The surface that the binder covers on the DUF2200 domain-containing protein of Lacticaseibacillus is built from helices and their neighboring loops, with hydrophobic side chains lying among basic and acidic ones. The binder is a nanobody (VHH) of 121 residues, numbered sequentially along its chain rather than by an antibody scheme. All structures are computed, and each effect comes from comparing predicted interfaces, not from measurement.

Target sequence: MTKSVGEMKMASIYALYLNKVRRKGRSQAELNAVLGWLTGWPEEELAALPETLTVAHFCDQAKWTTHADQISGMICGVRVEKVTDPLMRRVREMDKVVDELAKGRPIAKIIRSGQPN

Starting binder: QVQLQESGGGLVQAGGSLRLSCAASGRTDSIDTMGWFRQAPGTEREFVAAIIVVDGESYYADSVKGRFTISIDKAKNTVYLQMNSLKPEDTAVYYCAAGDGPILSGLPNYWGQGTQVTVSS

In the starting model, CDR3 lies against target V5, I13, L16, Y17, K20, I75 and D95. CDR2 and the adjoining framework meet the target's N-terminal segment, while CDR1 reaches L16 and R23. Each trial makes one or more replacements in the parent, the best design up to that point.

Swapped into the parent, the P102V change of trial 1 is predicted to impair binding. P102 in CDR3 rests against target I13, L16 and Y17, and the valine variant has no reliable placement on the target. Valine is also hydrophobic, so the shape of the proline ring or its restraint on the backbone probably matters.

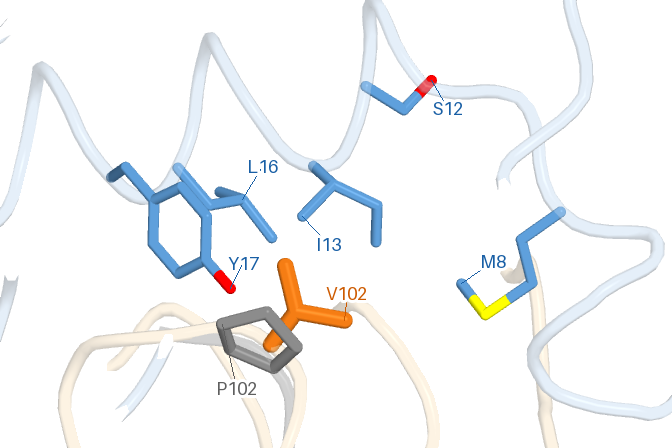
P102V near target I13, L16 and Y17, with the old side chain in gray, the new one in orange and target residues in blue. In every panel, a dashed line is a polar contact in that particular model; the text goes by what most predictions agree on, which may be fewer bonds.

Assuming the binder acquires E57Q/S105N/L107Y in trial 2, the complex is expected to be less stable. In CDR2, neutral Q57 keeps the hydrogen bond to target S12 but gives up the salt bridge to K3 and the contact with K9. In CDR3, N105 trades a hydrogen bond to target D95 for a backbone one to R92, and Y107 moves from I75 to C76 and G77. The whole binder shifts, and no single replacement can be blamed.

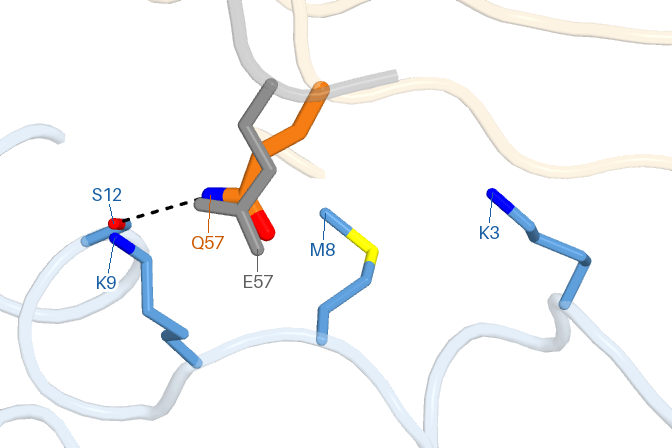
E57Q with target K3, M8, K9 and S12.

With Y59Q in trial 3, predicted binding deteriorates sharply. The ring of Y59 in CDR2 lies against target M8, whereas the glutamine variant cannot be positioned with confidence. A flexible, polar amide is probably a poor substitute for a broad aromatic face beside methionine.

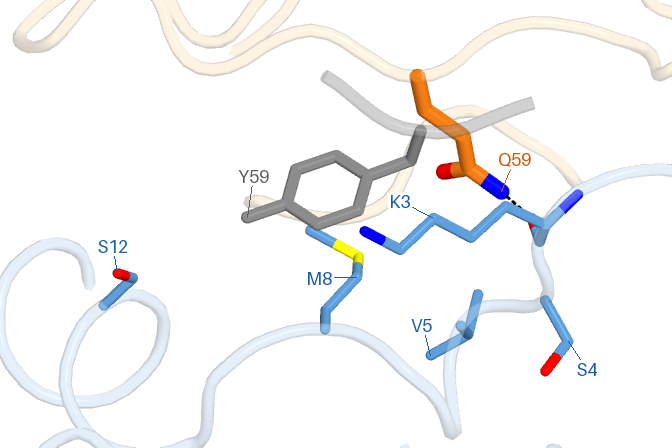
Y59Q with target V5, M8 and S12.

The G106V change in trial 4 leaves predicted binding essentially unaltered. G106 in CDR3 only grazes target I75 and C76, and valine only grazes C76. Elsewhere, binder Y59 gains target V5 and binder D100 forms a salt bridge with K20, without net benefit. The starting design remains the parent.

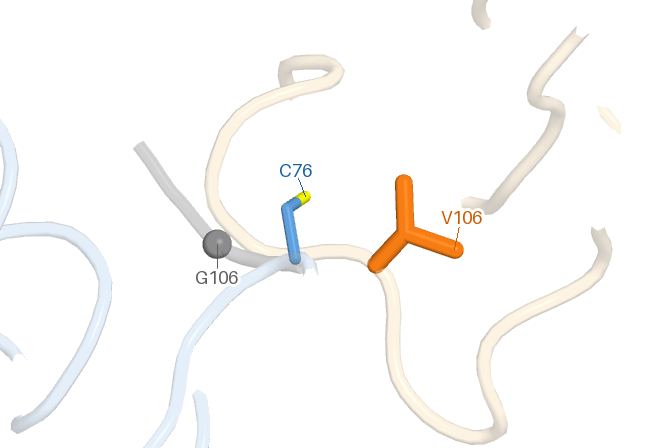
G106V beside target C76, with the old binder laid onto the new pose.

If the binder takes D32S/G101L/I103L in trial 5, the modelled complex is less stable. D32 in CDR1 contacts target L16 and forms a salt bridge with R23, while G101 and I103 in CDR3 contribute little direct contact. The variant has no dependable pose. Removing the charge or crowding the glycine site could be responsible, but these effects are not separated.

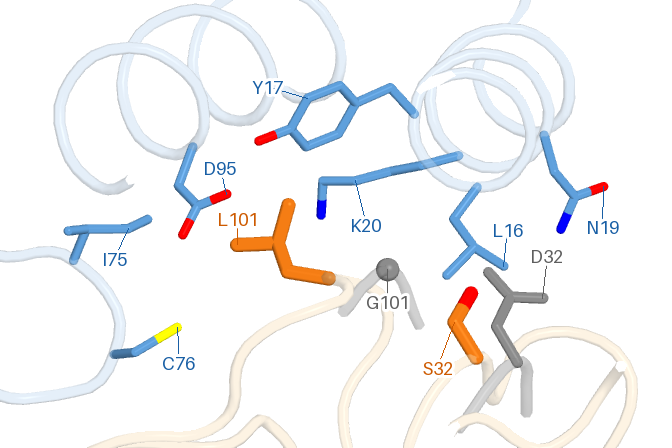
G101L and D32S with target L16, Y17, N19 and K20.

For P102K/I103K in trial 6, computed binding falls far below that of the parent, and the binder's position becomes uncertain. Two lysines enter CDR3, one in place of the proline that meets target I13, L16 and Y17. Positive charge plausibly suits neither this hydrophobic patch nor the nearby target K20 and R23.

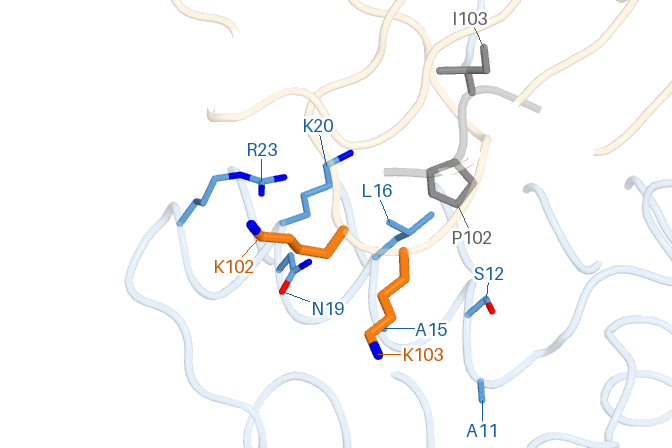
P102K and I103K near target L16, K20 and R23, with the variant laid onto the earlier design's pose.

Introduced in trial 7, D32H/L107W is predicted to impair binding severely. Histidine removes the acidic partner of target R23, and tryptophan puts a much larger group where leucine meets target I75. No trustworthy pose emerges, so the contacts cannot show which matters more.

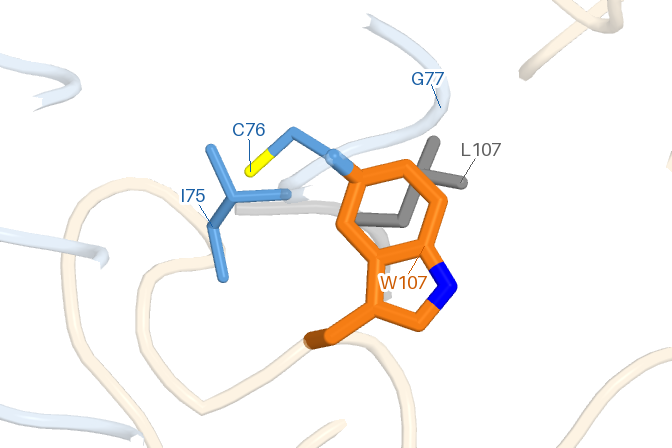
L107W with target I75, C76 and G77.

Given P108A in trial 8, the complex is expected to be much more stable. Neither proline nor alanine at this CDR3 position has a steady contact with the target. The gains lie elsewhere in the loop: D100 forms a salt bridge with target K20, L104 reaches V91, and S105 reaches R92. Releasing the proline's backbone restraint may let CDR3 settle more closely onto the surface. This variant becomes the parent.

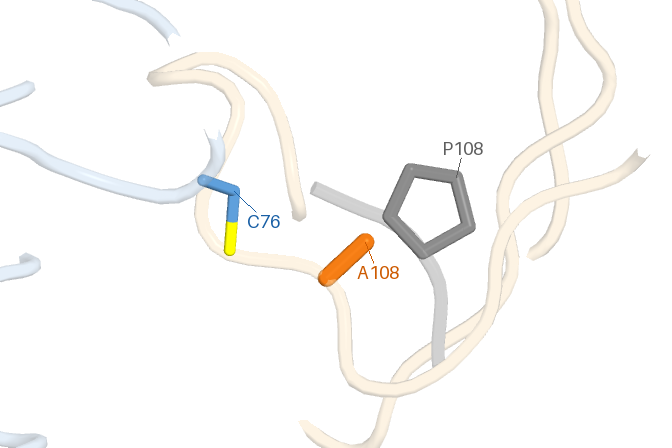
P108A with target C76.

With G106W in trial 9, predicted binding deteriorates greatly. Glycine has no steady contact in this parent, whereas tryptophan lies against target C76, V78 and R92. However, binder E57 loses its hydrogen bond to target S12, and binder S105 no longer packs against D95. The large ring appears to make its contacts at the expense of the surrounding fit.

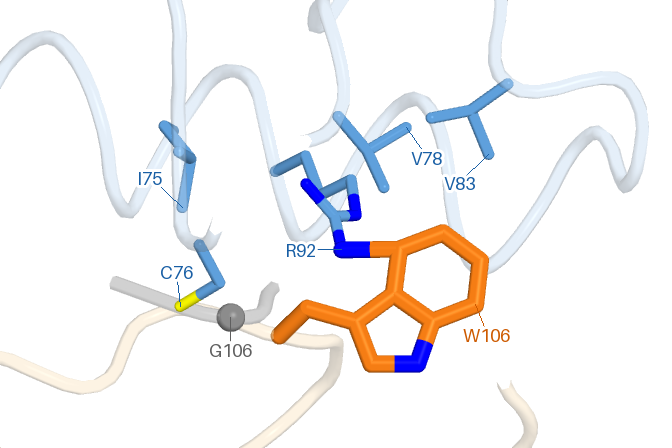
G106W with target C76, V78 and R92.

Swapped into the parent in trial 10, Y59H/D100E is predicted to weaken binding greatly. Histidine offers target M8 a smaller, more polar ring, and glutamate lengthens the side chain that pairs with target K20. The variant's placement is unresolved. The result echoes Y59Q, although D100E may also contribute.

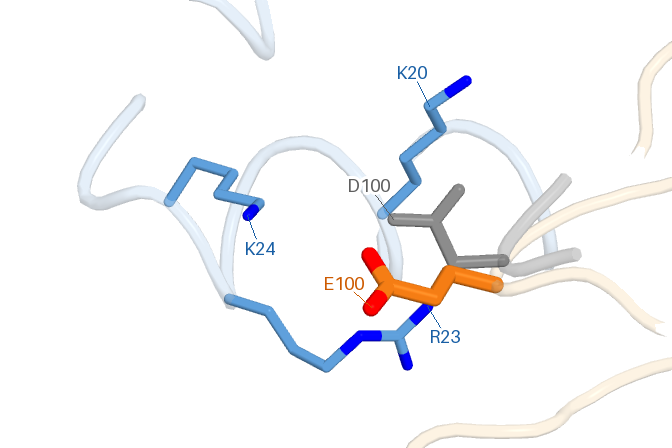
D100E with target K20, R23 and K24.

Assuming the binder acquires L107I in trial 11, the modelled complex is about as stable as before. L107 now lies against target D95 and D99, and isoleucine keeps both while adding I75. A hydrophobic side chain of the same size seems to serve equally well, and the parent keeps leucine.

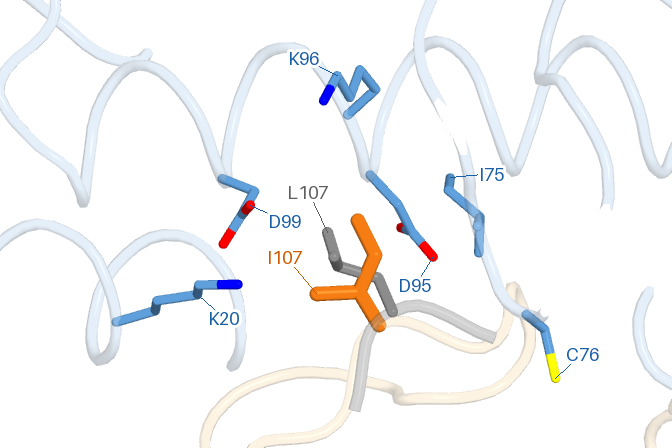
L107I with target I75, D95 and D99.

For S105D/L107I in trial 12, computed binding declines. S105 hydrogen-bonds to target D95 through both side chain and backbone, whereas D105 forms a salt bridge with R92 instead. The binder shifts, I107 moves to target C76, and binder E57 and Y60 lose hydrogen bonds to S12 and K3. Because L107I alone is neutral, the aspartate is the likelier cause, perhaps through repulsion from target D95.

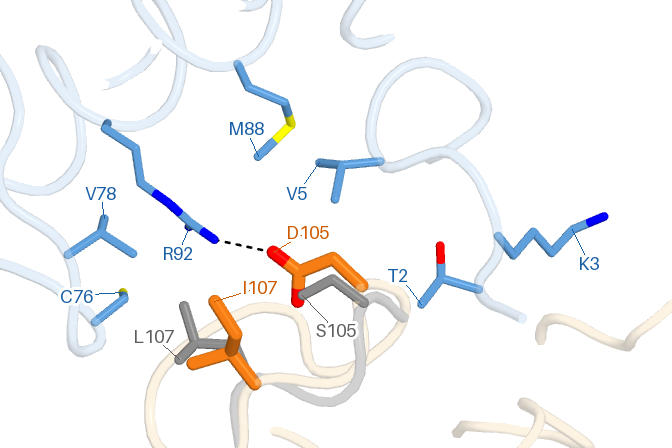
S105D and L107I with target C76, M88 and R92, the old binder laid onto the new pose.

The S30D/D32Y/S58D change in trial 13 is predicted to boost binding. Y32 gives up the contact with target L16 and the salt bridge to R23, and instead lies against N19 and R23. Positions 30 in CDR1 and 58 in CDR2 only brush target R23 and K3, respectively, before and after. Elsewhere, binder R45 gains target C76, E57 hydrogen-bonds to the K9 backbone, and L104 reaches M88. Tyrosine makes the most visible local change, but its share is not isolated. All three replacements pass into the new parent.

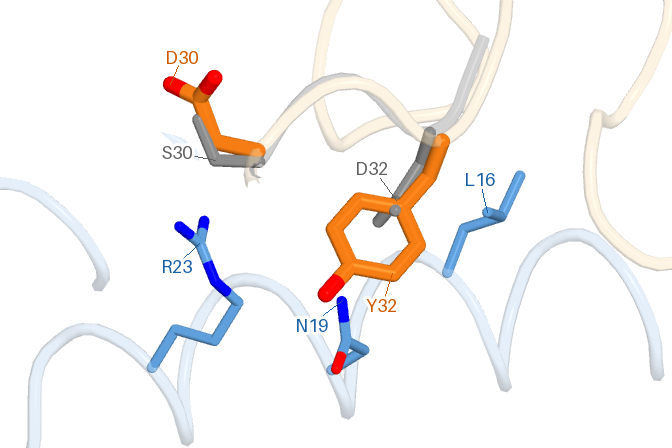
D32Y and S30D with target L16, N19 and R23.

If the binder takes Y32D/L104P/L107Q in trial 14, the complex is expected to be far less stable. D32 recovers its original contacts, but P104 keeps only target V5 of the V5, M88 and V91 that leucine covers. Q107 retains target D95 and loses I75 and D99. Framework E44 and R45 also leave target V78 and C76. Reduced hydrophobic coverage is a plausible explanation.

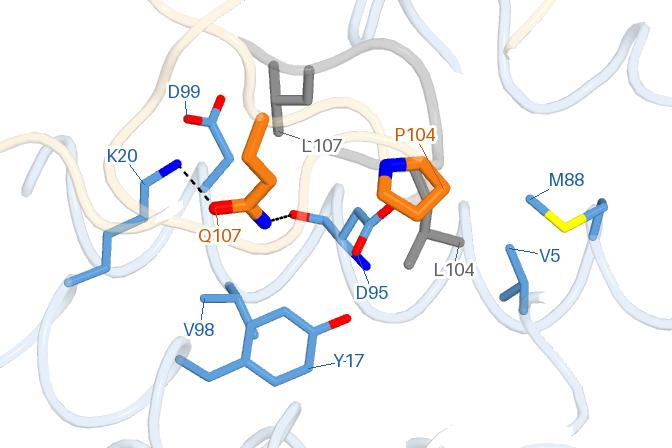
L107Q and L104P with target V5, M88, D95 and D99.

With L107T in trial 15, predicted binding drops steeply. Threonine abandons target I75, D95 and D99 and hydrogen-bonds to the backbone of C76. The binder shifts, gaining contacts between CDR1 and target L16 and R23 but losing those from the framework to V78 and C76. The short, polar side chain probably cannot fill the space that leucine or isoleucine occupies.

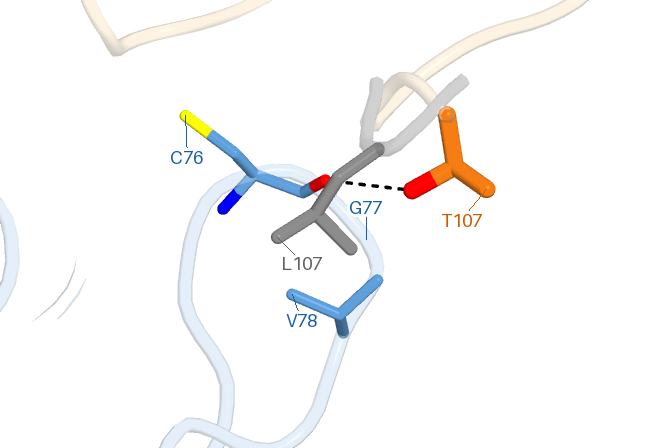
L107T with target C76, G77 and V78, the old binder laid onto the new pose.

Placed in the parent in trial 16, Y32D/L104P is predicted to impair binding heavily. D32 again pairs with target R23, and P104 touches V5 and M88 but not V91. Framework contacts with target V5, C76 and V78 disappear. A large loss therefore does not require the L107Q of trial 14. Proline may distort CDR3, though its effect is not separated from the removal of Y32.

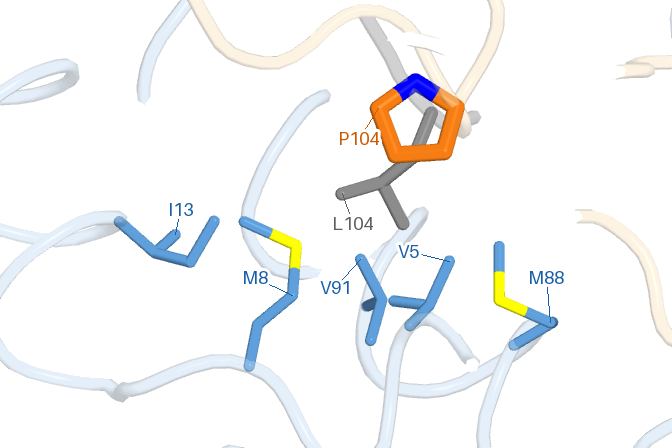
L104P with target V5, M88 and V91.

Given L107Y in trial 17, the modelled complex is less stable. Tyrosine keeps the leucine's contacts with target I75, D95 and D99 and adds K96, while binder E57 loses its hydrogen bond to the K9 backbone. The local contacts do not explain the decline, although the larger ring may disturb the fit farther away.

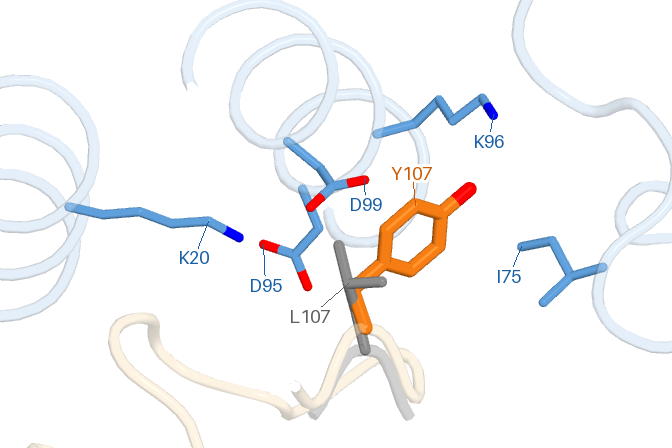
L107Y with target I75, D95, K96 and D99.

For L104F in trial 18, computed binding holds roughly steady. Phenylalanine retains target V5, M88 and V91 and extends to M8 and I13. This hydrophobic patch appears to accept a larger side chain without rewarding it, and the replacement is not carried forward.

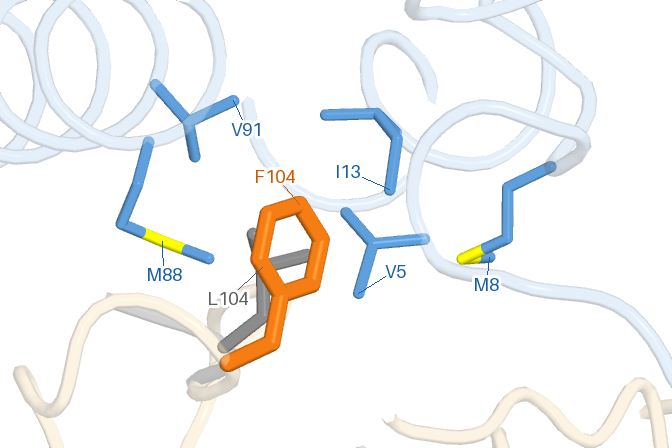
L104F with target V5, M8, I13, M88 and V91.

Swapped into the parent in trial 19, D30S/L104V is predicted to boost binding. Position 30 returns to serine and still only skims target R23. V104 keeps target V5 and M88 but releases V91, while binder P102 gains D95 and binder I52 loses M8. The smaller side chain may let CDR3 seat differently, but neither replacement is tested alone. Both are retained.

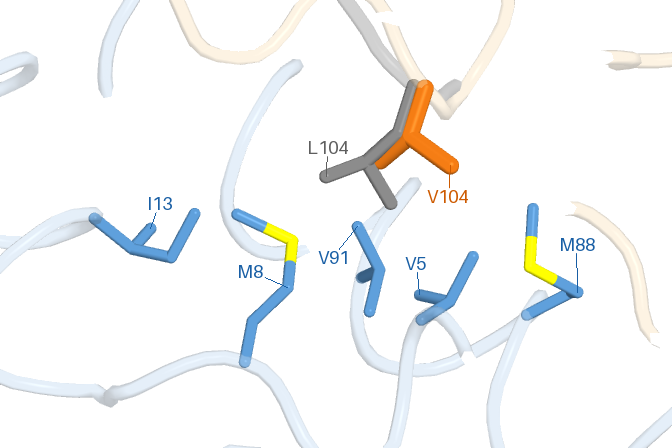
L104V with target V5, M8, I13, M88 and V91.

This last variant is the best design overall. It differs from the start by D32Y/S58D/L104V/P108A, is modelled with a confident interface, and is predicted to bind far better than the starting binder.

Final binder: QVQLQESGGGLVQAGGSLRLSCAASGRTDSIYTMGWFRQAPGTEREFVAAIIVVDGEDYYADSVKGRFTISIDKAKNTVYLQMNSLKPEDTAVYYCAAGDGPIVSGLANYWGQGTQVTVSS

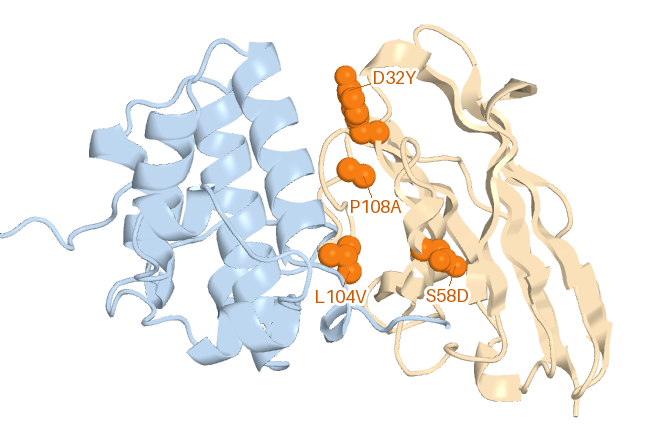
The final complex, with the target in pale blue, the binder in pale orange and side chains that differ from the start as orange spheres.

Against this target, the predictions favor a CDR3 of modestly sized side chains. They favor proline at 102 against target I13, L16 and Y17, and a hydrophobic residue at 104 against V5 and M88, with valine in the best design. Position 107 suits leucine or isoleucine beside target I75, D95 and D99. Serine at 105 hydrogen-bonds to target D95, aspartate at 100 pairs with K20 and R23, and alanine is much preferred to proline at 108, despite making no steady contact.

Outside CDR3, the favored design keeps the aromatic Y59 on target M8, acidic E57 at K3 and S12, and Y32 against N19 and R23, although support for the last two comes from combined replacements. The framework completes the interface, with Y60 bonded to the backbone of target K3 and V5, K65 paired with E7, and E44, R45 and W111 against the loop bearing C76 and V78.

The predictions disfavor glutamine at 59, valine at 102, tryptophan at 106, and threonine or tyrosine at 107. Less certainly, they argue against lysines at 102 and 103, proline at 104 and an acid at 105. Larger side chains that touch more of the target bring no predicted gain at 104, 106 or 107, where the fit of the whole loop appears to matter more.